Interviewer: A lysine stands out on one of this target's strands, held by the antibody through a salt bridge, a backbone hydrogen bond and side-chain packing. The target is UPF0201 protein AC479_01890 from Candidatus Bathyarchaeota: MDEVTVFIQAEIKSTESEEKVNSAIMNVFGDINTIIDSINESKILKCKLKGRESLFRFKDMLRLDRIRDASRKALLKCIVGNKIVFFLNKQVAFVNHVSFSEEVSESPLGPIRVEIHSDNPKSLINWLAPKKIKSGD

The starting binder is an antibody Fv, numbered sequentially along each chain: VH: QVQLVQSGAEVKKPGASVKVSCKASGYNFTYDNINWMRQAPGQGLEWMGWIDPIIGKATYADKFQGRVTFTLDTSISTAYMELSRLRSDDTAVYYCARPNDFRLSALAYWGQGTLVTVSS VL: DVVMTQSPLSLPVTLGQPASISCRSSQSLQSYHGSNYLHWYLQKPGQSPQLLIYLGSRRASGVPDRFSGSGSGTDFTLKISRVEAEDVGVYYCMQTYQYTHTFGQGTKLEIK

Co-folded model of the target and the binder:
């Protein structure tokens, strides 16, 4: 199984609490260590995770929210070489759900950016959001 | 302030190895990958690969696979590049660099460069 | 590997005049979300490279607004609206769409 690295970041707008942005990320990815980086008066919450096990909660949310088929299609489009680059709605994540968004979110609060490095992105996506097969496997 | 400070110039004979260090400061060393490039005299930039400090995984350009090794010492925030079985055409300035943030992969912070000269 | 081709390789320019450098990739560098994984660097004589433009068109911190990047997919352009003496050096494009990053050959900009 390929070793993966997961990079997560979100801007913390001046109108937001750091605790709420951190909670939104932790709701999707579990208890994780984050840092806050200040660049040009912007605050960016950052996290770097190791291994497929860091994606267990995210994978489980795709199943429980019943969005695996839609998520698989969205993630496949987001492949950039040996990377998967996608965006999650920050407000939806704060209430413990997953909704894919665009890099320039319509929300003034901006998205959660997720970048996953993998030697086999398609295999990882199949693991995250397996296709239903009636005959069973 | 993000800084990458490299070890000094080296002169080596063909067949030897060289180990260049890159000491990082001003950021959390484990969060951004360290990239290695080289530039032969009068020539363009060539990407050698990168190392992920959190998992210790290195990715090497095909040209260098089998001759280069990237390592880390996270206790002193230092990355290393070791190139073995040196040839005269390995004479170059070697650079470490890290991106401005991990999502962009654009190399915003560069070391000062380390000249490695390979001559008999 | 993604091949990056720059033109021209040598660019003599009169001080105060515009300059334009082209970079072409052997495959698209554009993601589904529209980001172009193409970056521009300037290496001044005797110095390390410095980032000018990232993601095709975004200006790095501290870079004068006379520098602009444009293009998408496989064709990219760096423009300098008014060349100054401090702009002398070698310009490189670089792709980071693939793990194996690649540079263009470089364009040497000189004042006539």
């Amino acid at each position: 199984m390929d070793e993966v690295t997961v990079f997560i970041q979100a801007e913390i707008k001046s109108t937001e609490s750091e605790e709420k942005v951190n909670s939104a990320i932790m709701n999707v990815f579990g208890d994780i260590n984050t840092i806050i980086d200040s660049i040009n008066e912007s605050k960016i919450l950052k996290c770097k995770l190791k291994g497929r096990e860091s994606l267990f909660r995210f994978k489980d949310m795709l199943r429980l929210d019943r969005i695996r088929d839609a998520s698989r299609k969205a993630l496949l489009k987001c492949i950039v070489g040996n990377k998967i680059v996608f965006f999650l709605n920050k407000q939806v994540a704060f209430v413990n759900h997953v909704s894919f968004s665009e890099e320039v979110s319509e929300s003034p609060l901006g998205p959660i950016r997720v970048e996953i490095h993998s030697d086999n992105p398609k295999s990882l996506i199949n693991w995250l959001a397996p296709k239903k097969i009636k005959s069973g496997d | 302030q993000v800084q990458l400070v490299q070890s000094g110039a080296e002169v080596k004979k063909p067949g030897a190895s060289v180990k260049v260090s890159c000491k990082a400061s001003g950021y959390n060393f484990t969060y951004d990958n360290i990239n290695w490039m080289r530039q032969a005299p009068g020539q363009g930039l060539e990407w050698m690969g990168w190392i992920d400090p959190i998992i210790g995984k290195a990715t090497y350009a095909d040209k260098f696979q089998g001759r280069v090794t990237f390592t880390l010492d996270t206790s002193i925030s230092t990355a290393y590049m070791e190139l073995s079985r040196l040839r005269s055409d390995d004479t170059a300035v070697y650079y470490c660099a890290r991106p401005n943030d991990f999502r962009l992969s654009a190399l915003a912070y560069w070391g000062q460069g380390t000249l490695v000269t390979v001559s008999s | 590997d993604v091949v990056m081709t720059q033109s021209p390789l040598s660019l003599p320019v009169t001080l105060g005049q515009p300059a334009s450098i082209s970079c072409r990739s052997s495959q698209s560098l554009q993601s589904y979300h529209g980001s172009n994984y193409l970056h521009w660097y300037l290496q001044k004589p005797g110095q390390s490279p410095q980032l000018l433009i990232y993601l095709g068109s975004r200006r790095a911190s501290g870079v004068p607004d006379r520098f602009s990047g444009s293009g998408s997919g496989t064709d990219f352009t760096l423009k300098i609206s008014r060349v100054e003496a401090e702009d002398v050096g070698v310009y490189y494009c670089m792709q980071t769409y693939q793990y194996t990053h690649t540079f263009g050959q470089g364009t040497k900009l000189e004042i006539k």

How do they meet?

Designer: That lysine is target K48. The heavy chain covers it and nearby target F7, Q9 and K46, while the light chain reaches target K77 to K83, E102 and E103. All structures and outcomes here are computed predictions, untested by experiment.

Interviewer: Should heavy-chain I54L count as a gain-of-binding substitution?

Designer: Yes, it gains predicted binding and becomes the working design. In CDR-H2, isoleucine rests against target K48, whereas leucine also reaches K50. Its different branching probably suits the hydrocarbon stems of these lysines. Meanwhile, packing against target K46 passes from heavy-chain F102 to Y31.

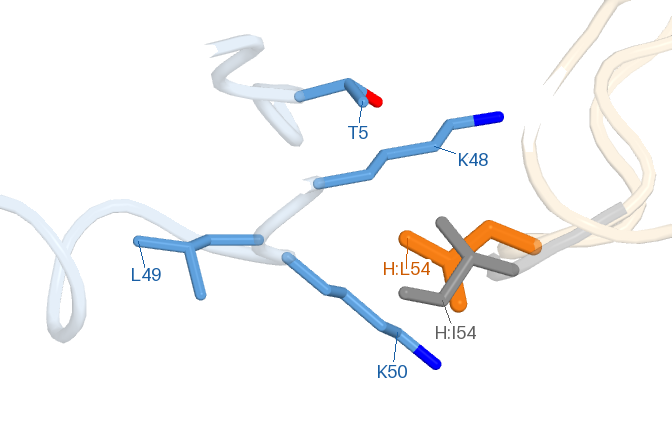
Heavy-chain I54L is shown with the old side chain gray, the new one orange, and target T5, K48, L49 and K50 blue. Only one of the repeated predictions is pictured each time, with dashes for its possible hydrogen bonds; the text counts only contacts that most of the models share.

Interviewer: Say I claim that heavy-chain R103S with light-chain T96Y and Y97N makes a better binder. Do you agree?

Designer: I disagree; it is predicted to bind far worse, so the working design stays. Beforehand, heavy-chain R103 lies against target Q9, light-chain T96 has a backbone hydrogen bond with target K83, and light-chain Y97 covers target V80 and G81. The candidate cannot be placed reliably, and no single substitution can take the blame.

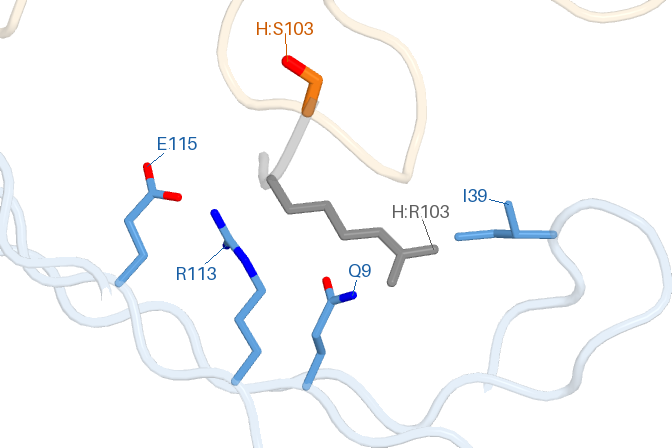
Heavy-chain R103S is laid onto the earlier design's pose beside target Q9, I39, R113 and E115.

Interviewer: Suppose someone swaps in light-chain Y32R. Is that an upgrade?

Designer: No, a large predicted downgrade, and it is dropped. This CDR-L1 tyrosine leans on K77 in a target helix. With arginine, no dependable binding arrangement emerges. Trading a ring for a positive charge beside a lysine plausibly costs packing and adds repulsion.

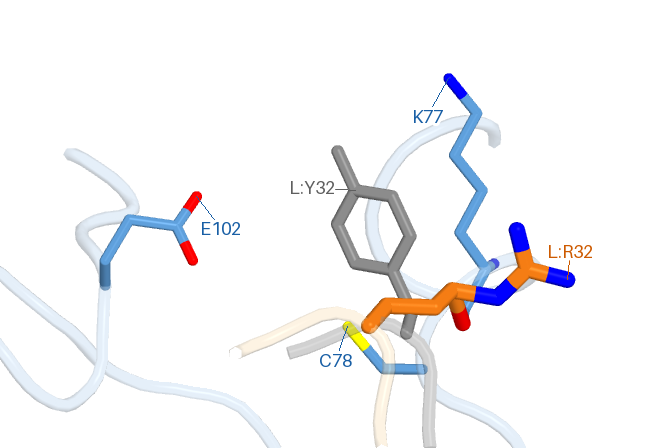
Light-chain Y32R appears with target K77, C78 and E102.

Interviewer: Is binding lower or higher after heavy-chain R103D?

Designer: Higher, by prediction, and the substitution is kept. The CDR-H3 arginine packs against target Q9, but in the starting design it also sits close to target R113, another positive charge. Aspartate only grazes R113, so the benefit may come mostly from removing arginine. Elsewhere, heavy-chain Y31 and L104 settle onto target F7, and heavy-chain D101 gains a salt bridge to target K46.

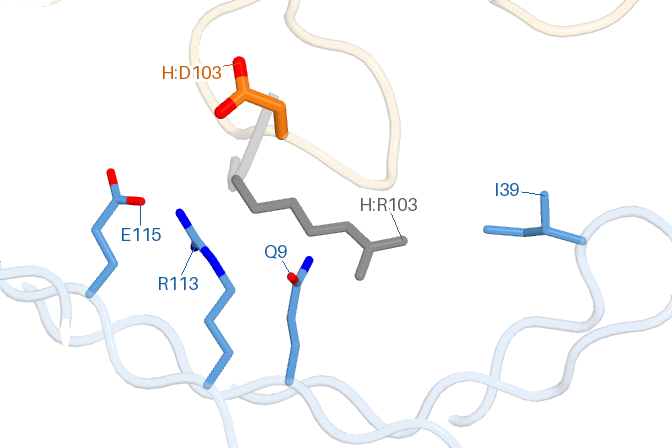
Heavy-chain R103D is drawn among target Q9, I39, R113 and E115.

Interviewer: Is light-chain Y99D a gain-of-binding candidate?

Designer: Yes, it gains modelled binding and joins the working design. The CDR-L3 tyrosine rests on N82 in a target loop. Aspartate keeps that contact and adds a hydrogen bond, suggesting that a short acceptor suits the asparagine. Light-chain Y97 also picks up a backbone hydrogen bond with target K83.

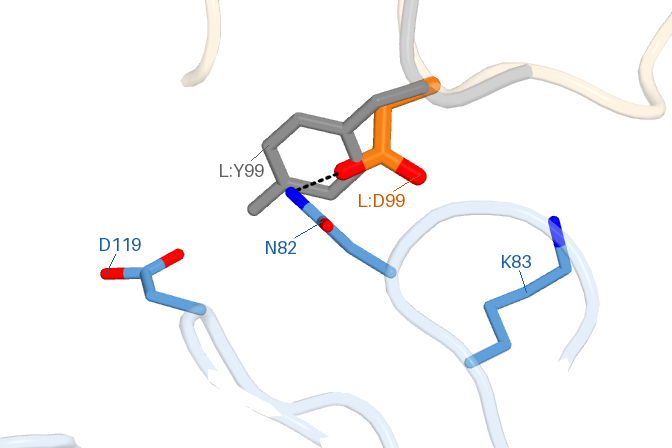
Light-chain Y99D is shown near target N82, K83 and D119.

Interviewer: The claim is that heavy-chain N28D, D32Y and D101A together bind better. Agree or disagree?

Designer: Agree, the candidate is predicted to bind better, and all three carry forward. In CDR-H1, position 28 stays against target I35, and Y32 hydrogen-bonds to target K46, which the aspartate only brushes in the preceding design. In CDR-H3, A101 keeps the backbone hydrogen bond with target Q9. It gives up the salt bridge to target K46 and packing on I39, but removes a negative charge near target D37.

Heavy-chain Y31 and D103 also gain hydrogen bonds to target Q9 and R113 respectively, while heavy-chain N33 and light-chain Y97 lose theirs to target K48 and K83. The credit belongs to the combination.

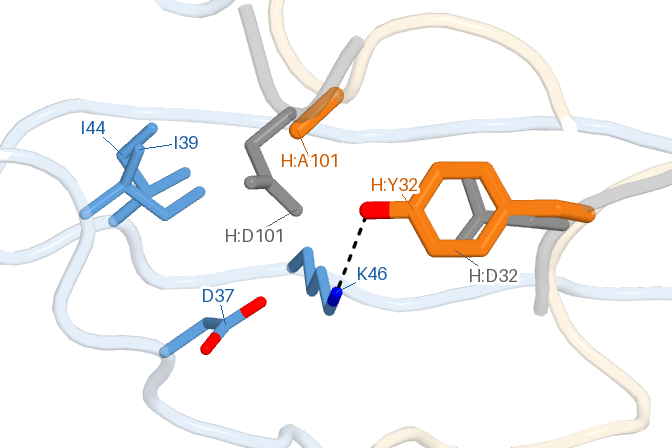
Heavy-chain D101A and D32Y appear with target D37, I39, I44 and K46.

Interviewer: Would swapping in heavy-chain Y31R be an upgrade?

Designer: No, a predicted downgrade, so tyrosine stays. From CDR-H1 it lies across target F7, K46, C47 and K48, with a hydrogen bond to Q9 and a backbone one to K48. Arginine abandons these for target I35. A flexible, positive side chain is probably a poor fit among those lysines.

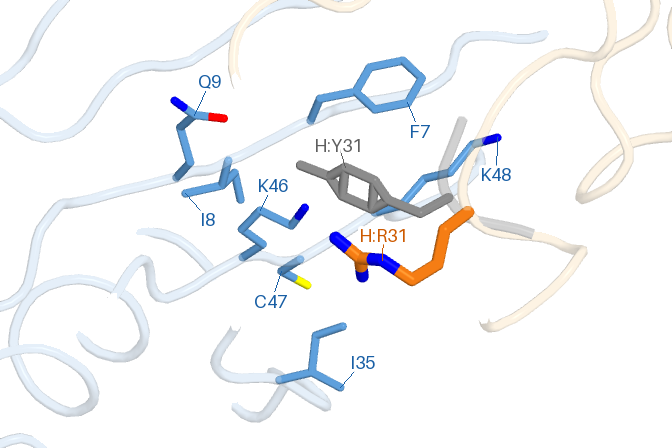
Heavy-chain Y31R is drawn with target F7, Q9, I35 and K46 to K48.

Interviewer: Does heavy-chain D103S leave binding lower or higher?

Designer: Neither; computed binding is essentially the same, and aspartate stays. Serine loses the backbone hydrogen bond with target R113 and only skims R113 and E115, while light-chain Y97 regains its bond with target K83. This supports the inference that avoiding arginine here matters more than supplying a negative charge.

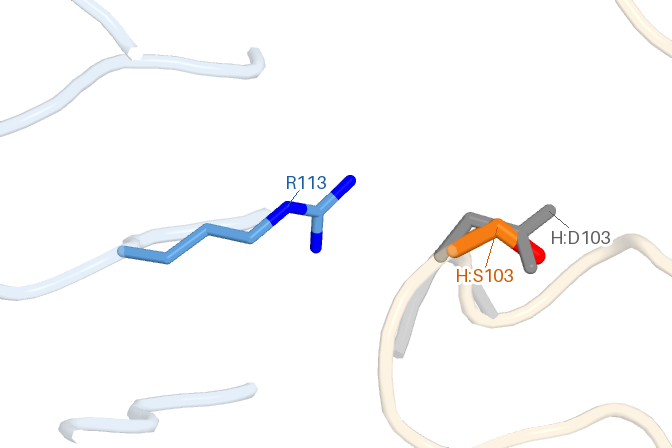
Heavy-chain D103S is shown beside target R113.

Interviewer: Do heavy-chain T30I and Y32G with light-chain S35G amount to a gain of binding?

Designer: No, the candidate loses predicted binding and is set aside. Heavy-chain position 30 keeps its backbone hydrogen bond with target K48. The glycines, however, remove the hydrogen bonds from heavy-chain Y32 to target K46 and from light-chain S35 to target E103. They may also loosen the loops, though the individual effects cannot be separated.

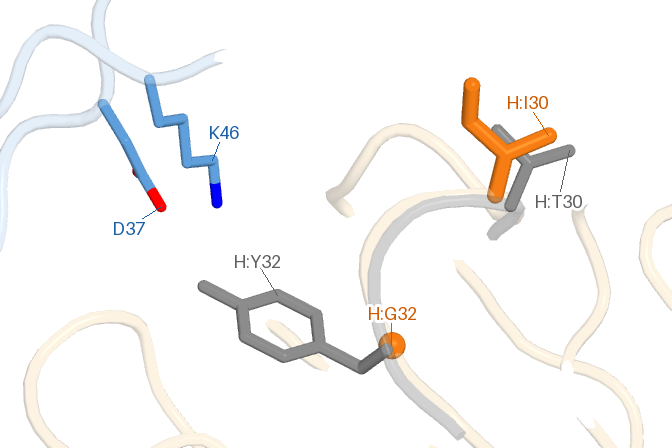
Heavy-chain Y32G and T30I appear with target D37 and K46.

Interviewer: Would you agree that light-chain S61N makes a better binder?

Designer: I disagree; it is about equal in the predictions, so serine remains. Either residue at this CDR-L2 position hydrogen-bonds to target N40, and a small polar side chain seems sufficient.

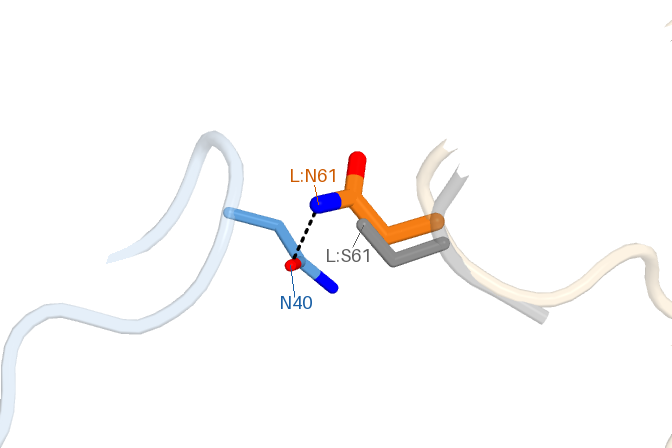
Light-chain S61N is drawn next to target N40.

Interviewer: Suppose heavy-chain L104H goes in. Is that an upgrade?

Designer: No, a downgrade in modelled binding, and it is not kept. This CDR-H3 leucine fits against target F7, Q9 and E115, whereas histidine retains only F7. The hydrogen bonds from heavy-chain Y31 to target Q9 and heavy-chain D103 to target R113 also disappear. A flat, polar ring apparently fills this space less well.

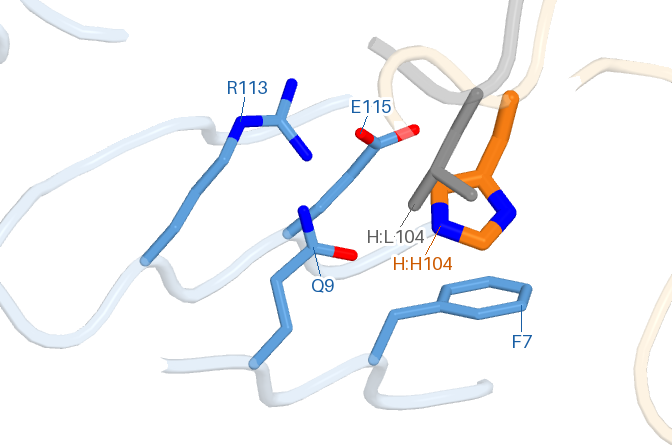
Heavy-chain L104H is shown among target F7, Q9, R113 and E115.

Interviewer: Is binding lower or higher with light-chain Y32W?

Designer: Neither; it is expected to be much the same, and tyrosine stays. Tryptophan rests on target K77 just as tyrosine does. Taken with the arginine result, that suggests an aromatic face is useful here, while extra ring size adds little.

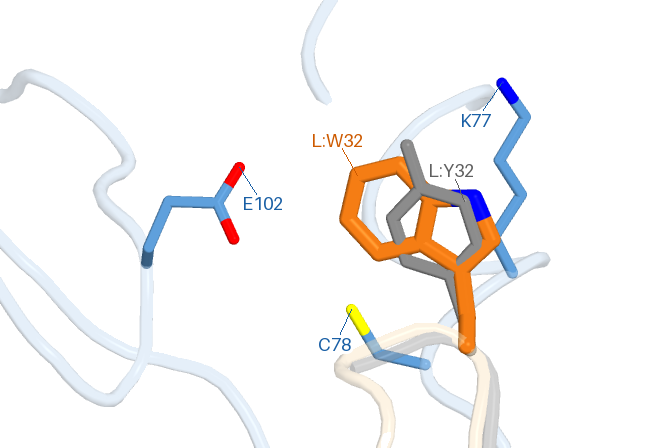
Light-chain Y32W appears beside target K77, C78 and E102.

Interviewer: Should heavy-chain Y31A be considered a gain of binding?

Designer: No, it loses predicted binding, leaving the working design unchanged. Alanine scarcely reaches target F7 and K48, and the tyrosine's broad packing and hydrogen bonds are gone. Since both alanine and arginine fall short, the tyrosine itself appears to matter, beyond any question of charge.

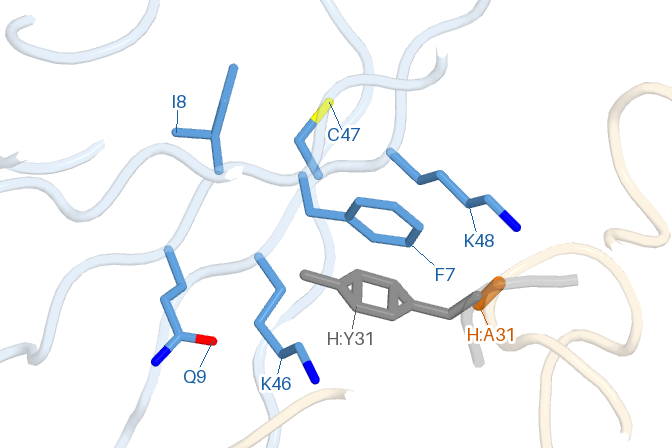
Heavy-chain Y31A is drawn with target F7 to Q9 and K46 to K48.

Interviewer: I put it to you that heavy-chain L104F binds better. Agree or disagree?

Designer: Disagree; it is predicted to bind worse, so leucine stays. Phenylalanine keeps target F7, Q9 and E115 and even adds R113, so its own contacts do not explain the result. As with histidine, though, heavy-chain Y31 and D103 lose their hydrogen bonds to target Q9 and R113. A rigid ring may displace its neighbours.

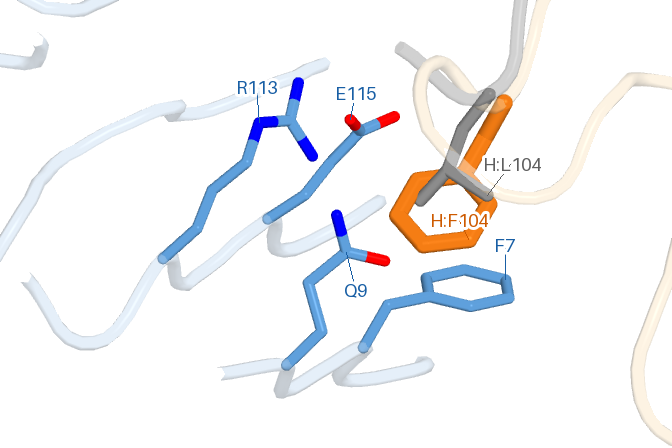
Heavy-chain L104F is shown with target F7, Q9, R113 and E115.

Interviewer: Would heavy-chain D28T with light-chain Q30V and H101Y be an upgrade?

Designer: No, a computed downgrade, and none is retained. Threonine has only a glancing contact with target I35, where aspartate packs. Neither light-chain position steadily touches the target before or after. Some contacts appear elsewhere, but heavy-chain Y31 shifts toward target I35, losing F7 and its hydrogen bonds to Q9 and K48. That shift may be the cost, though which substitution causes it is unclear.

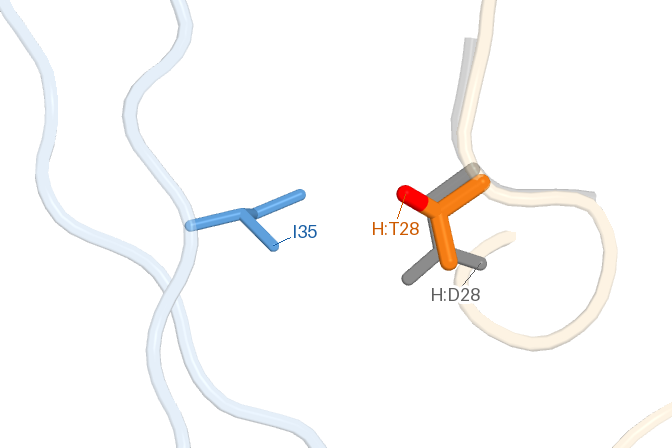
Heavy-chain D28T appears beside target I35.

Interviewer: Which design comes out best overall?

Designer: The one carrying heavy-chain N28D, D32Y, I54L, D101A and R103D with light-chain Y99D. It is predicted to bind far better than the start, with a confidently modelled interface: VH: QVQLVQSGAEVKKPGASVKVSCKASGYDFTYYNINWMRQAPGQGLEWMGWIDPLIGKATYADKFQGRVTFTLDTSISTAYMELSRLRSDDTAVYYCARPNAFDLSALAYWGQGTLVTVSS VL: DVVMTQSPLSLPVTLGQPASISCRSSQSLQSYHGSNYLHWYLQKPGQSPQLLIYLGSRRASGVPDRFSGSGSGTDFTLKISRVEAEDVGVYYCMQTYQDTHTFGQGTKLEIK

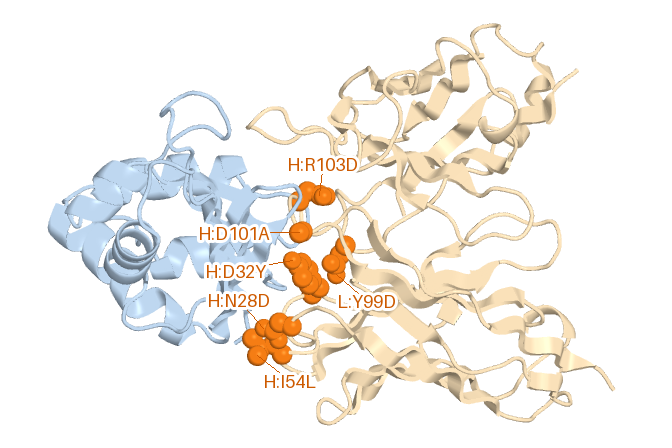
The whole final complex is shown with the target pale blue, the binder pale orange and side chains that differ from the start as orange spheres.

Interviewer: What does this target want from a binder?

Designer: On the target strands around F7, Q9 and K46 to K50, the predictions favor tyrosine at heavy-chain 31 and leucines at heavy-chain 54 and 104. Heavy-chain D52 and K57 supply salt bridges to target K48 and D119, though neither is varied here. Heavy-chain D28, Y32 and A101 are favored as a set, and heavy-chain 103 suits a short polar residue, either aspartate or serine.

On the light chain, they favor an aromatic ring at 32 against target K77, aspartate over tyrosine at 99 beside target N82, and serine or asparagine at 61 for target N40. They argue against arginine at light-chain 32 or heavy-chain 31 and 103, all near positive target residues, against rings at heavy-chain 104, and against shrinking or dislodging heavy-chain Y31.